# Nanobody replacements against a zonular occludens toxin domain-containing protein

The target is a zonular occludens toxin domain-containing protein from *Aeromonas*.

Target sequence: MITLITGTPGSGKTLRCVEMLADLRNSDDPKTRSRLIFSNIIDLAPEIGAVAEFDPLRWMDLPEGSLIVVDEFQDFWPSRPSGSKRPESVAALNTHRHRGIDFVLLTQHPGLVDQDIRALVGRHLHAYRPRAQEHSVWYEWSYCETACQPKLKPIPEKKSSTKIFLLCINPQ

Starting nanobody, numbered sequentially along the chain: EVQLVESGGGLVQAGGSLRLSCAASGSTVKDLVVGWYRQAPGKQRVVVASINVVDEPKYSNSVKGRFTISRDNAKNTVYLQMNSLKPEDTAVYYCWLMTENPRNYWGQGTQVTVSS

Co-folded model of the target and the binder:
């Protein structure tokens, strides 16, 4: 699974990520609870039991079953010109499910990142904080939604895969 | 206090074998995540192998098929059997343990040198 978390500055992207990691560590399944986590979010690594010493561009060298968290991931996998050669780290992503490796990738906007990675996103969480409020509105898609907004149009026979929920963000 | 003490490092020729040991005190190795990291000169410390809480071993691609991680709960000890050693395996090897809290603990390291 490749999970993308996007949002404006101060929207609570990192807090949402930490909440997801804490839920993992509190799982009733011992295998899930003890999962190896590699994260470049240094301030949070000791509290989650994550390992900060890794190279995101060498993720394919990490053990099978690892969870890989990359904040500011456009710094490692920026948008590329159409038809350009794929880096090894991007080309290898087609095998990540087979290796049992999952990703949580954080950036401000999907447009900042590699197009082949956007195509592989299986879950997209986007945060919006209206008018400097103390809470954020969250959207969720089962794909990378580059508009970062729910689409409003006359309804076909099926509901959108967009989910909306409220999360109170405390930036402290 | 959790302490991890590695032993069994040394100099070996390419194609040879070594067995590393890690004696733990202040924590069990049973039912925890334990593993081995290595740091080659001038490089970042990287994971080599681990055992999860249900005794499933996991390996980095660079050592898969050559290295075997195990633990002996009665001796509170973690092992790394290293076979078919290559010069690129030259590094300081660190024992590692993650507790239920969760917190990561590291040993002082043992040098492994593989000559060509």
């Amino acid at each position: 699974m490749i999970t993308l978390i996007t949002g404006t500055p101060g929207s609570g992207k990192t807090l949402r990520c930490v909440e997801m990691l804490a839920d993992l560590r509190n799982s009733d399944d011992p295998k899930t609870r003890s999962r190896l986590i590699f994260s470049n979010i240094i301030d949070l690594a000791p509290e989650i039991g994550a390992v900060a010493e890794f190279d995101p561009l060498r993720w394919m060298d990490l053990p099978e079953g690892s969870l890989i968290v990359v904040d500011e991931f456009q710094d490692f996998w920026p948008s590329r010109p159409s038809g350009s050669k794929r880096p090894e780290s991007v080309a290898a992503l087609n095998t990540h499910r087979h290796r049992g490796i999952d990703f949580v990738l954080l950036t401000q906007h999907p447009g900042l990142v590699d197009q082949d990675i956007r195509a592989l996103v299986g879950r997209h969480l986007h945060a919006y904080r209206p008018r400097a409020q103390e809470h954020s509105v969250w959207y969720e898609w089962s794909y990378c939604e580059t508009a970062c907004q729910p689409k409003l149009k006359p309804i076909p026979e099926k509901k959108s895969s967009t989910k909306i929920f409220l999360l109170c963000i405390n930036p402290q | 206090e959790v302490q991890l003490v590695e032993s069994g490092g040394g100099l070996v020729q390419a194609g040879g074998s070594l067995r590393l040991s890690c004696a733990a005190s202040g924590s069990t190795v049973k039912d925890l995540v334990v593993g081995w990291y290595r740091q080659a000169p001038g490089k970042q410390r990287v994971v080599v192998a681990s055992i999860n809480v249900v005794d499933e071993p996991k390996y980095s691609n660079s050592v898969k098929g050559r290295f075997t991680i195990s633990r002996d709960n009665a001796k509170n000890t973690v092992y790394l059997q290293m076979n078919s050693l290559k010069p690129e395996d030259t590094a300081v090897y660190y024992c590692w343990l993650m507790t239920e809290n969760p917190r990561n603990y590291w040993g002082q390291g043992t040098q492994v040198t593989v000559s060509s």

All structures and outcomes here are computed predictions, and no affinity has been measured.

## 1. Val54Tyr

Val54Tyr gives a worse predicted binder than the starting design, which remains the running best. In CDR2, Val54 only grazes target Lys31. With tyrosine there, the complex cannot be modelled reliably, possibly because the ring is too bulky for this site.

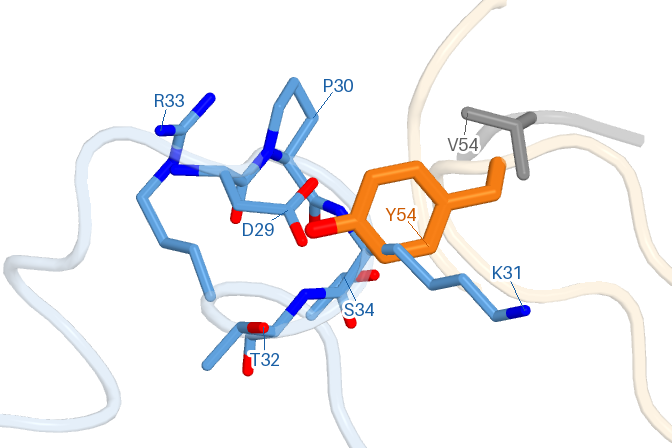
Val54Tyr overlaid on the earlier pose near target Pro30 and Lys31, with the old side chain gray, the new one orange and target residues blue. Each close-up shows one of several predicted models, with close polar atoms joined by dashes; the text goes by what most predictions agree on, which may be fewer bonds.

## 2. Pro102Val/Asn104Leu

Compared with the running best, Pro102Val/Asn104Leu is predicted to be worse. In CDR3, Pro102 rests against target Arg25, Ile48 and Gly49, while Asn104 hydrogen-bonds to the backbone of target Gly49 and Ala50. The mutant has no dependable pose. Valine relaxes proline's backbone constraint and leucine's side chain cannot hydrogen-bond, so either could be responsible.

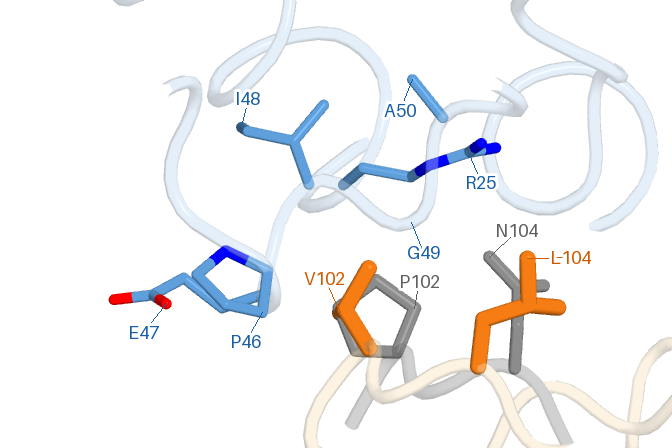
Pro102Val/Asn104Leu near target Arg25, Ile48, Gly49 and Ala50.

## 3. Asn104Gln

Versus the running best, the Asn104Gln mutant is probably the weaker binder, according to the prediction. Glutamine keeps the amide that asparagine presents to the backbone of target Gly49 and Ala50, but extends it by one carbon. The pose becomes uncertain, suggesting that the extra reach is unhelpful in this sequence background.

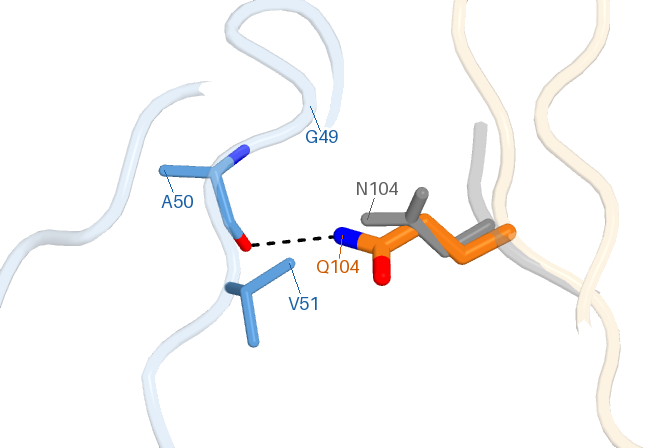
Asn104Gln beside target Gly49, Ala50 and Val51.

## 4. Met98Arg/Asn104Gln

Once Met98Arg/Asn104Gln is in the sequence, predicted affinity is lower. Met98, in CDR3, lies against target Arg25, Ser34 and Gly49, and no reliable complex emerges for the mutant. Arginine could be repelled by target Arg25, but Asn104Gln is already unfavorable alone, so the effect of Met98Arg is unresolved.

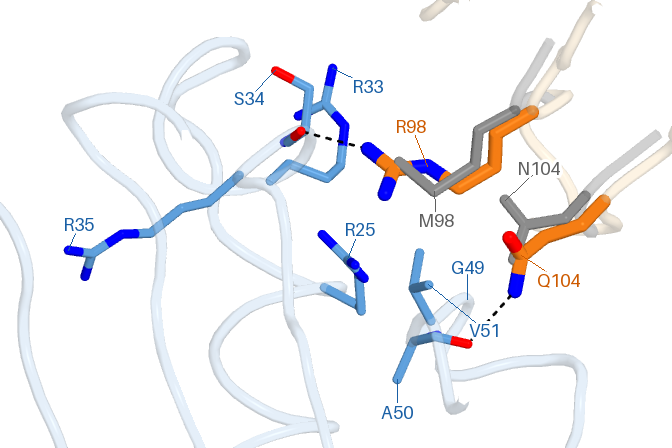
Met98Arg/Asn104Gln near target Arg25, Ser34, Gly49 and Ala50.

## 5. Lys58Ala/Asn104Gln

Set against the running best, the Lys58Ala/Asn104Gln mutant is predicted to bind far more tightly, and it takes over that role. In CDR2, Lys58 only skims target Pro63 and Glu64, whereas Ala58 settles against Pro63. Gln104 hydrogen-bonds to the backbone of target Ala50, though not Gly49, and binder Gln44 gains a hydrogen bond to the backbone of target Asp55.

Because Asn104Gln alone is unfavorable, Lys58Ala makes the difference in this background. A shorter side chain may let CDR2 approach the target more closely.

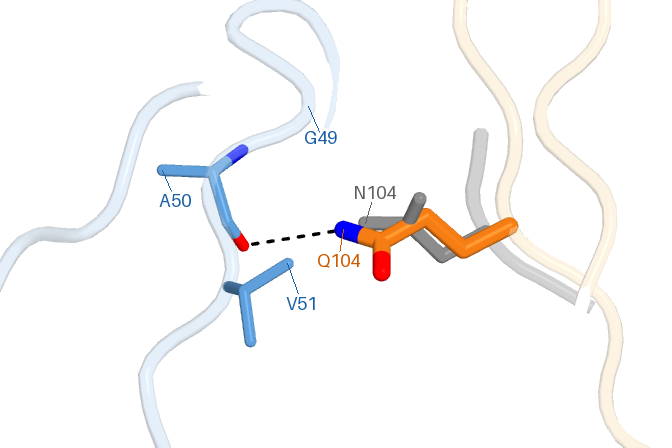
The Asn104Gln replacement of this mutant beside target Gly49, Ala50 and Val51.

## 6. Val33Ser/Ser50Thr

According to the prediction, Val33Ser/Ser50Thr makes the binder about equally good at holding the target, and it is not retained. In CDR1, Val33 sits against target Ser34, which the smaller serine hardly reaches. In CDR2, Ser50 brushes target Leu36 and Pro63, and threonine brushes only Leu36. Added contact from binder Val54 and Glu56 to target Lys31 may offset these losses.

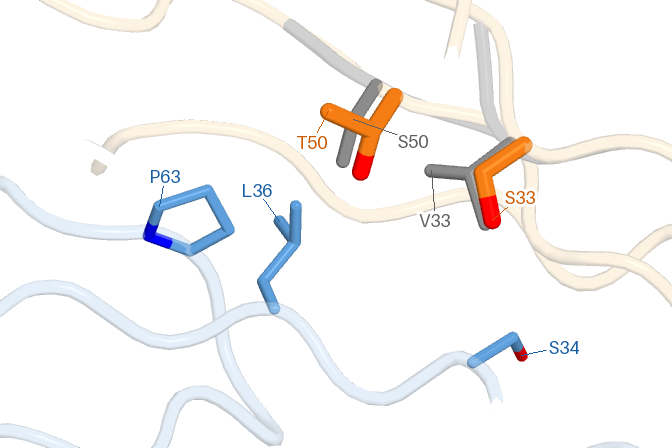
Val33Ser/Ser50Thr near target Ser34, Leu36 and Pro63.

## 7. Pro102Tyr

Pro102Tyr gives a better predicted binder and is carried forward. In the running best, Pro102 contacts target Arg25 and Glu47. Tyrosine still leans on Arg25 and adds hydrogen bonds to the backbone of target Arg25 and Arg33. A ring that lies along an arginine while carrying a hydroxyl to the backbone plausibly explains the gain, which comes despite binder Ala58 losing its contact with target Pro63.

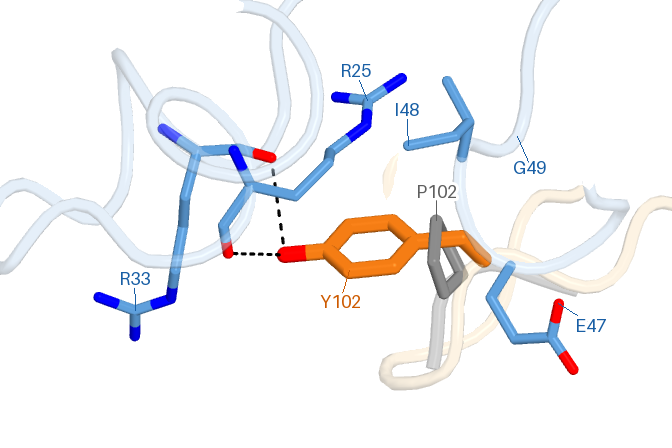
Pro102Tyr among target Arg25, Arg33 and Glu47.

## 8. Met98Trp/Tyr102Ile

Relative to the running best, Met98Trp/Tyr102Ile is predicted to be far worse, and its placement on the target is uncertain. Met98 now makes only slight contact with target Arg25, Ser34 and Gly49, but tryptophan may still be too large there. Isoleucine lacks the hydroxyl that links Tyr102 to the target backbone. The two effects cannot be separated.

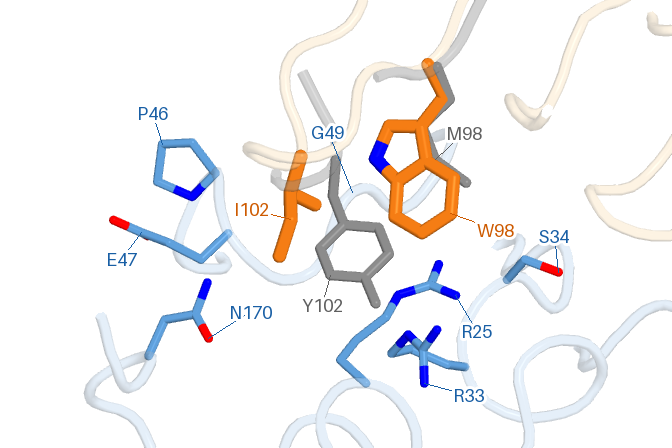
Met98Trp/Tyr102Ile near target Arg25, Arg33, Ser34 and Gly49.

## 9. Tyr102Asp

Versus the running best, the Tyr102Asp mutant is expected to be much the weaker binder, with no trustworthy pose. An acid might seem suited to target Arg25 and Arg33, but tyrosine engages them through packing and backbone hydrogen bonds. Aspartate probably lacks the necessary reach and surface, and it also brings negative charge near target Glu47.

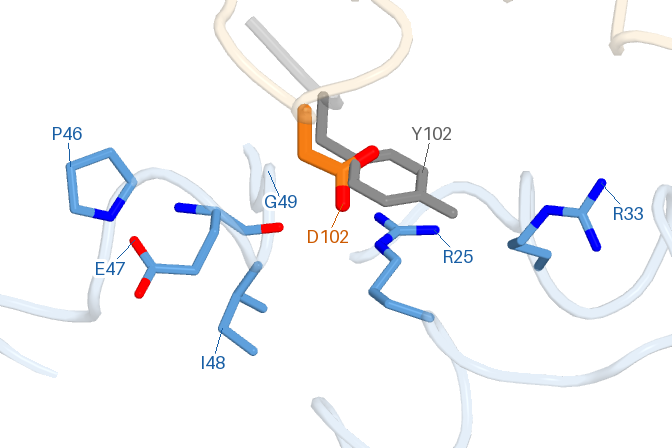
Tyr102Asp near target Arg25, Arg33 and Glu47.

## 10. Glu56Ile/Tyr102Gln

With Glu56Ile/Tyr102Gln in the sequence, computed affinity is far lower. In CDR2, Ile56 keeps glutamate's contact with target Lys31 but forfeits the salt bridge. Gln102 lies against target Arg25, Glu47 and Ile48 without tyrosine's backbone hydrogen bonds. Binder Met98 gains contact with target Gly49, while binder Gln44 loses its bond to target Asp55. The lost polar interactions probably matter, although neither replacement is isolated.

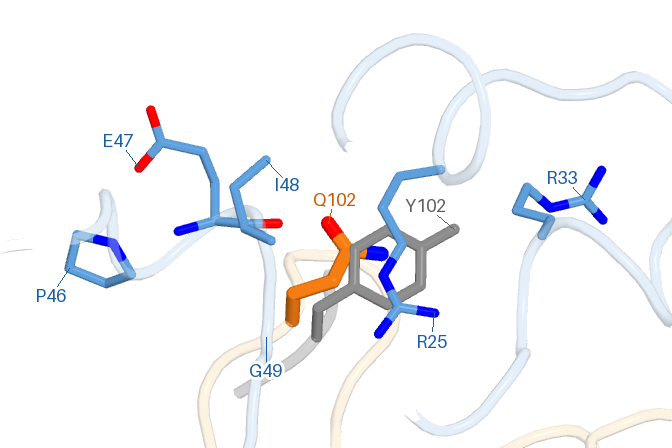
The Tyr102Gln replacement of this mutant near target Arg25, Arg33, Glu47 and Ile48.

## 11. Ala58Asp/Tyr59Gly

The Ala58Asp/Tyr59Gly mutant is predicted to bind more tightly than the running best and replaces it. Ala58 has only marginal contact with target Pro63 and Glu64. Aspartate fits against both and hydrogen-bonds to the Glu64 backbone, despite their like charges. Binder Tyr59 merely grazes target Leu62, Pro63, Glu64 and Arg99, and glycine makes no consistent contact.

Elsewhere, binder Val33, Arg45 and Trp96 gain packing against target Leu36, Glu53 and Val51, respectively. The new hydrogen bond, glycine's flexibility or both may seat the nanobody better.

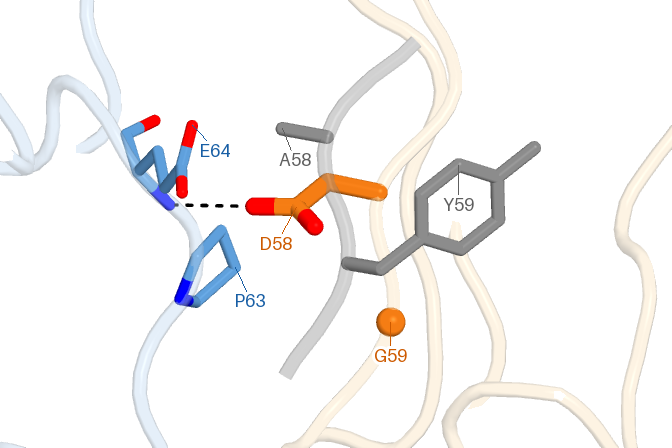
Ala58Asp/Tyr59Gly beside target Pro63 and Glu64.

## 12. Val53Tyr

In the prediction, Val53Tyr makes the binder far worse at holding the target. In CDR2, Val53 nestles against Pro30 and Ser34 on a helical stretch of the target. No convincing complex is found with tyrosine, which suggests that a site already filled by valine has little room for an aromatic ring.

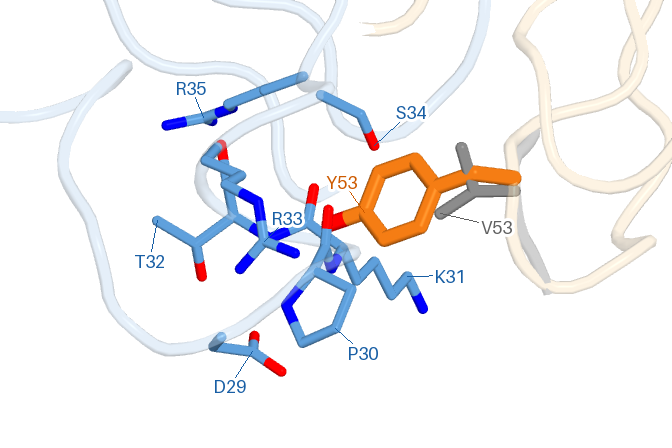
Val53Tyr overlaid on the earlier pose near target Pro30 and Ser34.

## 13. Tyr102Thr/Gln104Arg

Tyr102Thr/Gln104Arg gives a far worse predicted binder, whose pose is unresolved. Threonine keeps a hydroxyl but is probably too short to reproduce tyrosine's contacts with target Arg25 and Arg33. Arginine puts a longer, charged side chain where Gln104 bonds to the backbone of target Ala50. Either change could disturb CDR3 binding.

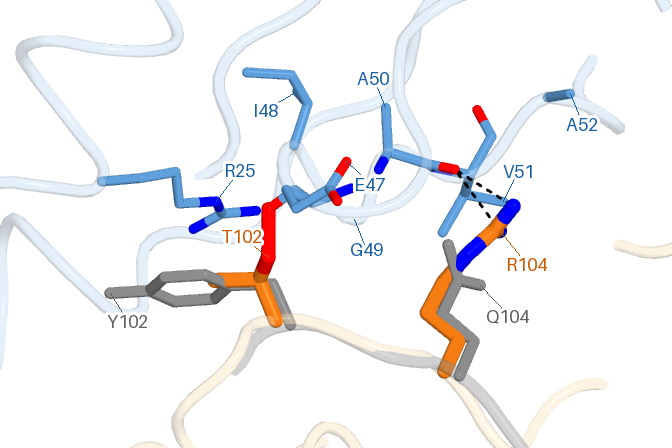
Tyr102Thr/Gln104Arg near target Arg25, Glu47 and Ala50.

## 14. Ser50Lys/Asp58Val

Compared with the running best, Ser50Lys/Asp58Val is predicted to be far worse and cannot be positioned with confidence. Ser50 lightly touches target Leu36 and Pro63, a nonpolar patch that may not accept a long, charged lysine. Valine cannot reproduce a side-chain hydrogen bond from position 58 to the backbone of target Glu64. Their separate contributions are unknown.

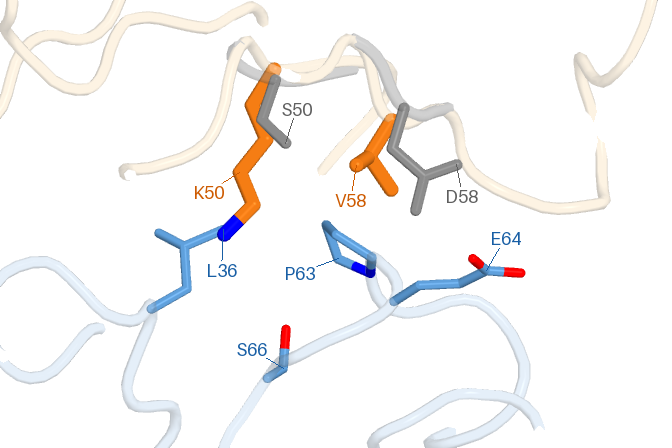
Ser50Lys/Asp58Val overlaid on the earlier pose near target Leu36, Pro63 and Glu64.

## 15. Val33Thr/Gln104Leu

Versus the running best, the Val33Thr/Gln104Leu mutant is expected to be a much weaker binder, again without a reliable pose. Threonine adds polarity where Val33 meets target Ser34 and Leu36, and leucine removes the amide that bonds to target Ala50. Both mutants containing Leu104 lose their pose, which hints that the amide matters, but each carries another replacement.

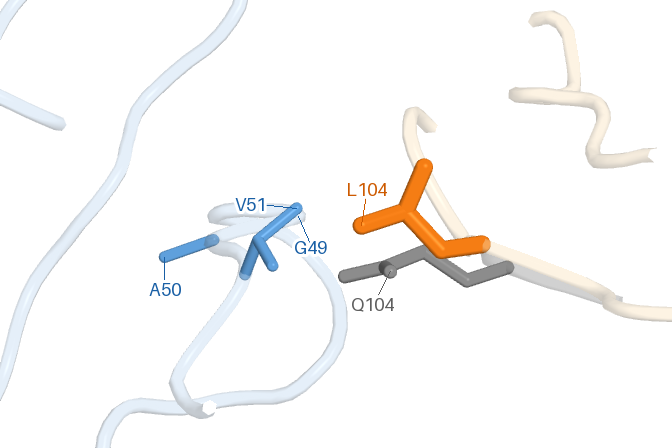
The Gln104Leu replacement of this mutant beside target Gly49, Ala50 and Val51.

## 16. Val33Thr/Tyr102Val

Once Val33Thr/Tyr102Val is introduced, predicted affinity is lower. Thr33 keeps contact with target Leu36 but not Ser34. Val102 sits against target Arg25, Glu47 and Gly49 without tyrosine's hydrogen bonds. Binder Tyr37 and Trp96 also lose contact with target Val51, as does binder Val47 with target Phe38. This suggests a wider loosening that cannot be assigned to either replacement.

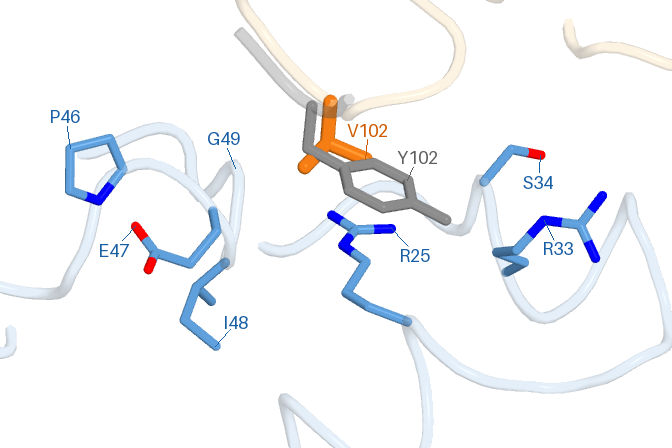
The Tyr102Val replacement of this mutant near target Arg25, Arg33, Glu47 and Gly49.

## Overall best design and target preferences

The overall best is mutant 11, which differs from the start by Lys58Asp/Tyr59Gly/Pro102Tyr/Asn104Gln. It is predicted to bind far better than the starting design, with a confidently modelled interface.

Final sequence: EVQLVESGGGLVQAGGSLRLSCAASGSTVKDLVVGWYRQAPGKQRVVVASINVVDEPDGSNSVKGRFTISRDNAKNTVYLQMNSLKPEDTAVYYCWLMTENYRQYWGQGTQVTVSS

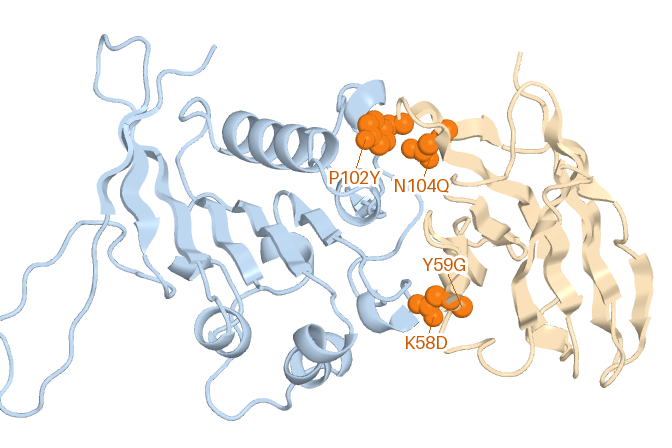
The whole final complex, with the target pale blue, the binder pale orange and side chains that differ from the start shown as orange spheres.

The predictions favor side chains that reach the target's exposed backbone. The clearest case is binder Tyr102, which bonds to and lies against target Arg25 and Arg33. They also favor a short residue at binder position 58 beside target Pro63 and Glu64, with aspartate doing best when paired with Gly59. An amide at binder position 104 reaches target Ala50, although glutamine shows no advantage over asparagine on its own.

The modelled interface also rests on nonpolar contacts from binder Val33, Val53, Val54, Trp96 and Met98, and from framework Tyr37, Val47 and Trp106. Binder Gln44 and Asn61 add backbone hydrogen bonds. Salt bridges join binder Arg45, Glu56, Lys64 and Arg103 to target Glu53, Lys31, Glu64 and Glu47, respectively. The framework contacts and Arg103 are not tested by replacement.

The predictions argue against tyrosine at binder positions 53 and 54 and aspartate at 102. Paired replacements give more tentative warnings against other smaller residues at 102, arginine or tryptophan at 98, leucine or arginine at 104, lysine at 50, and loss of the salt bridge at 56.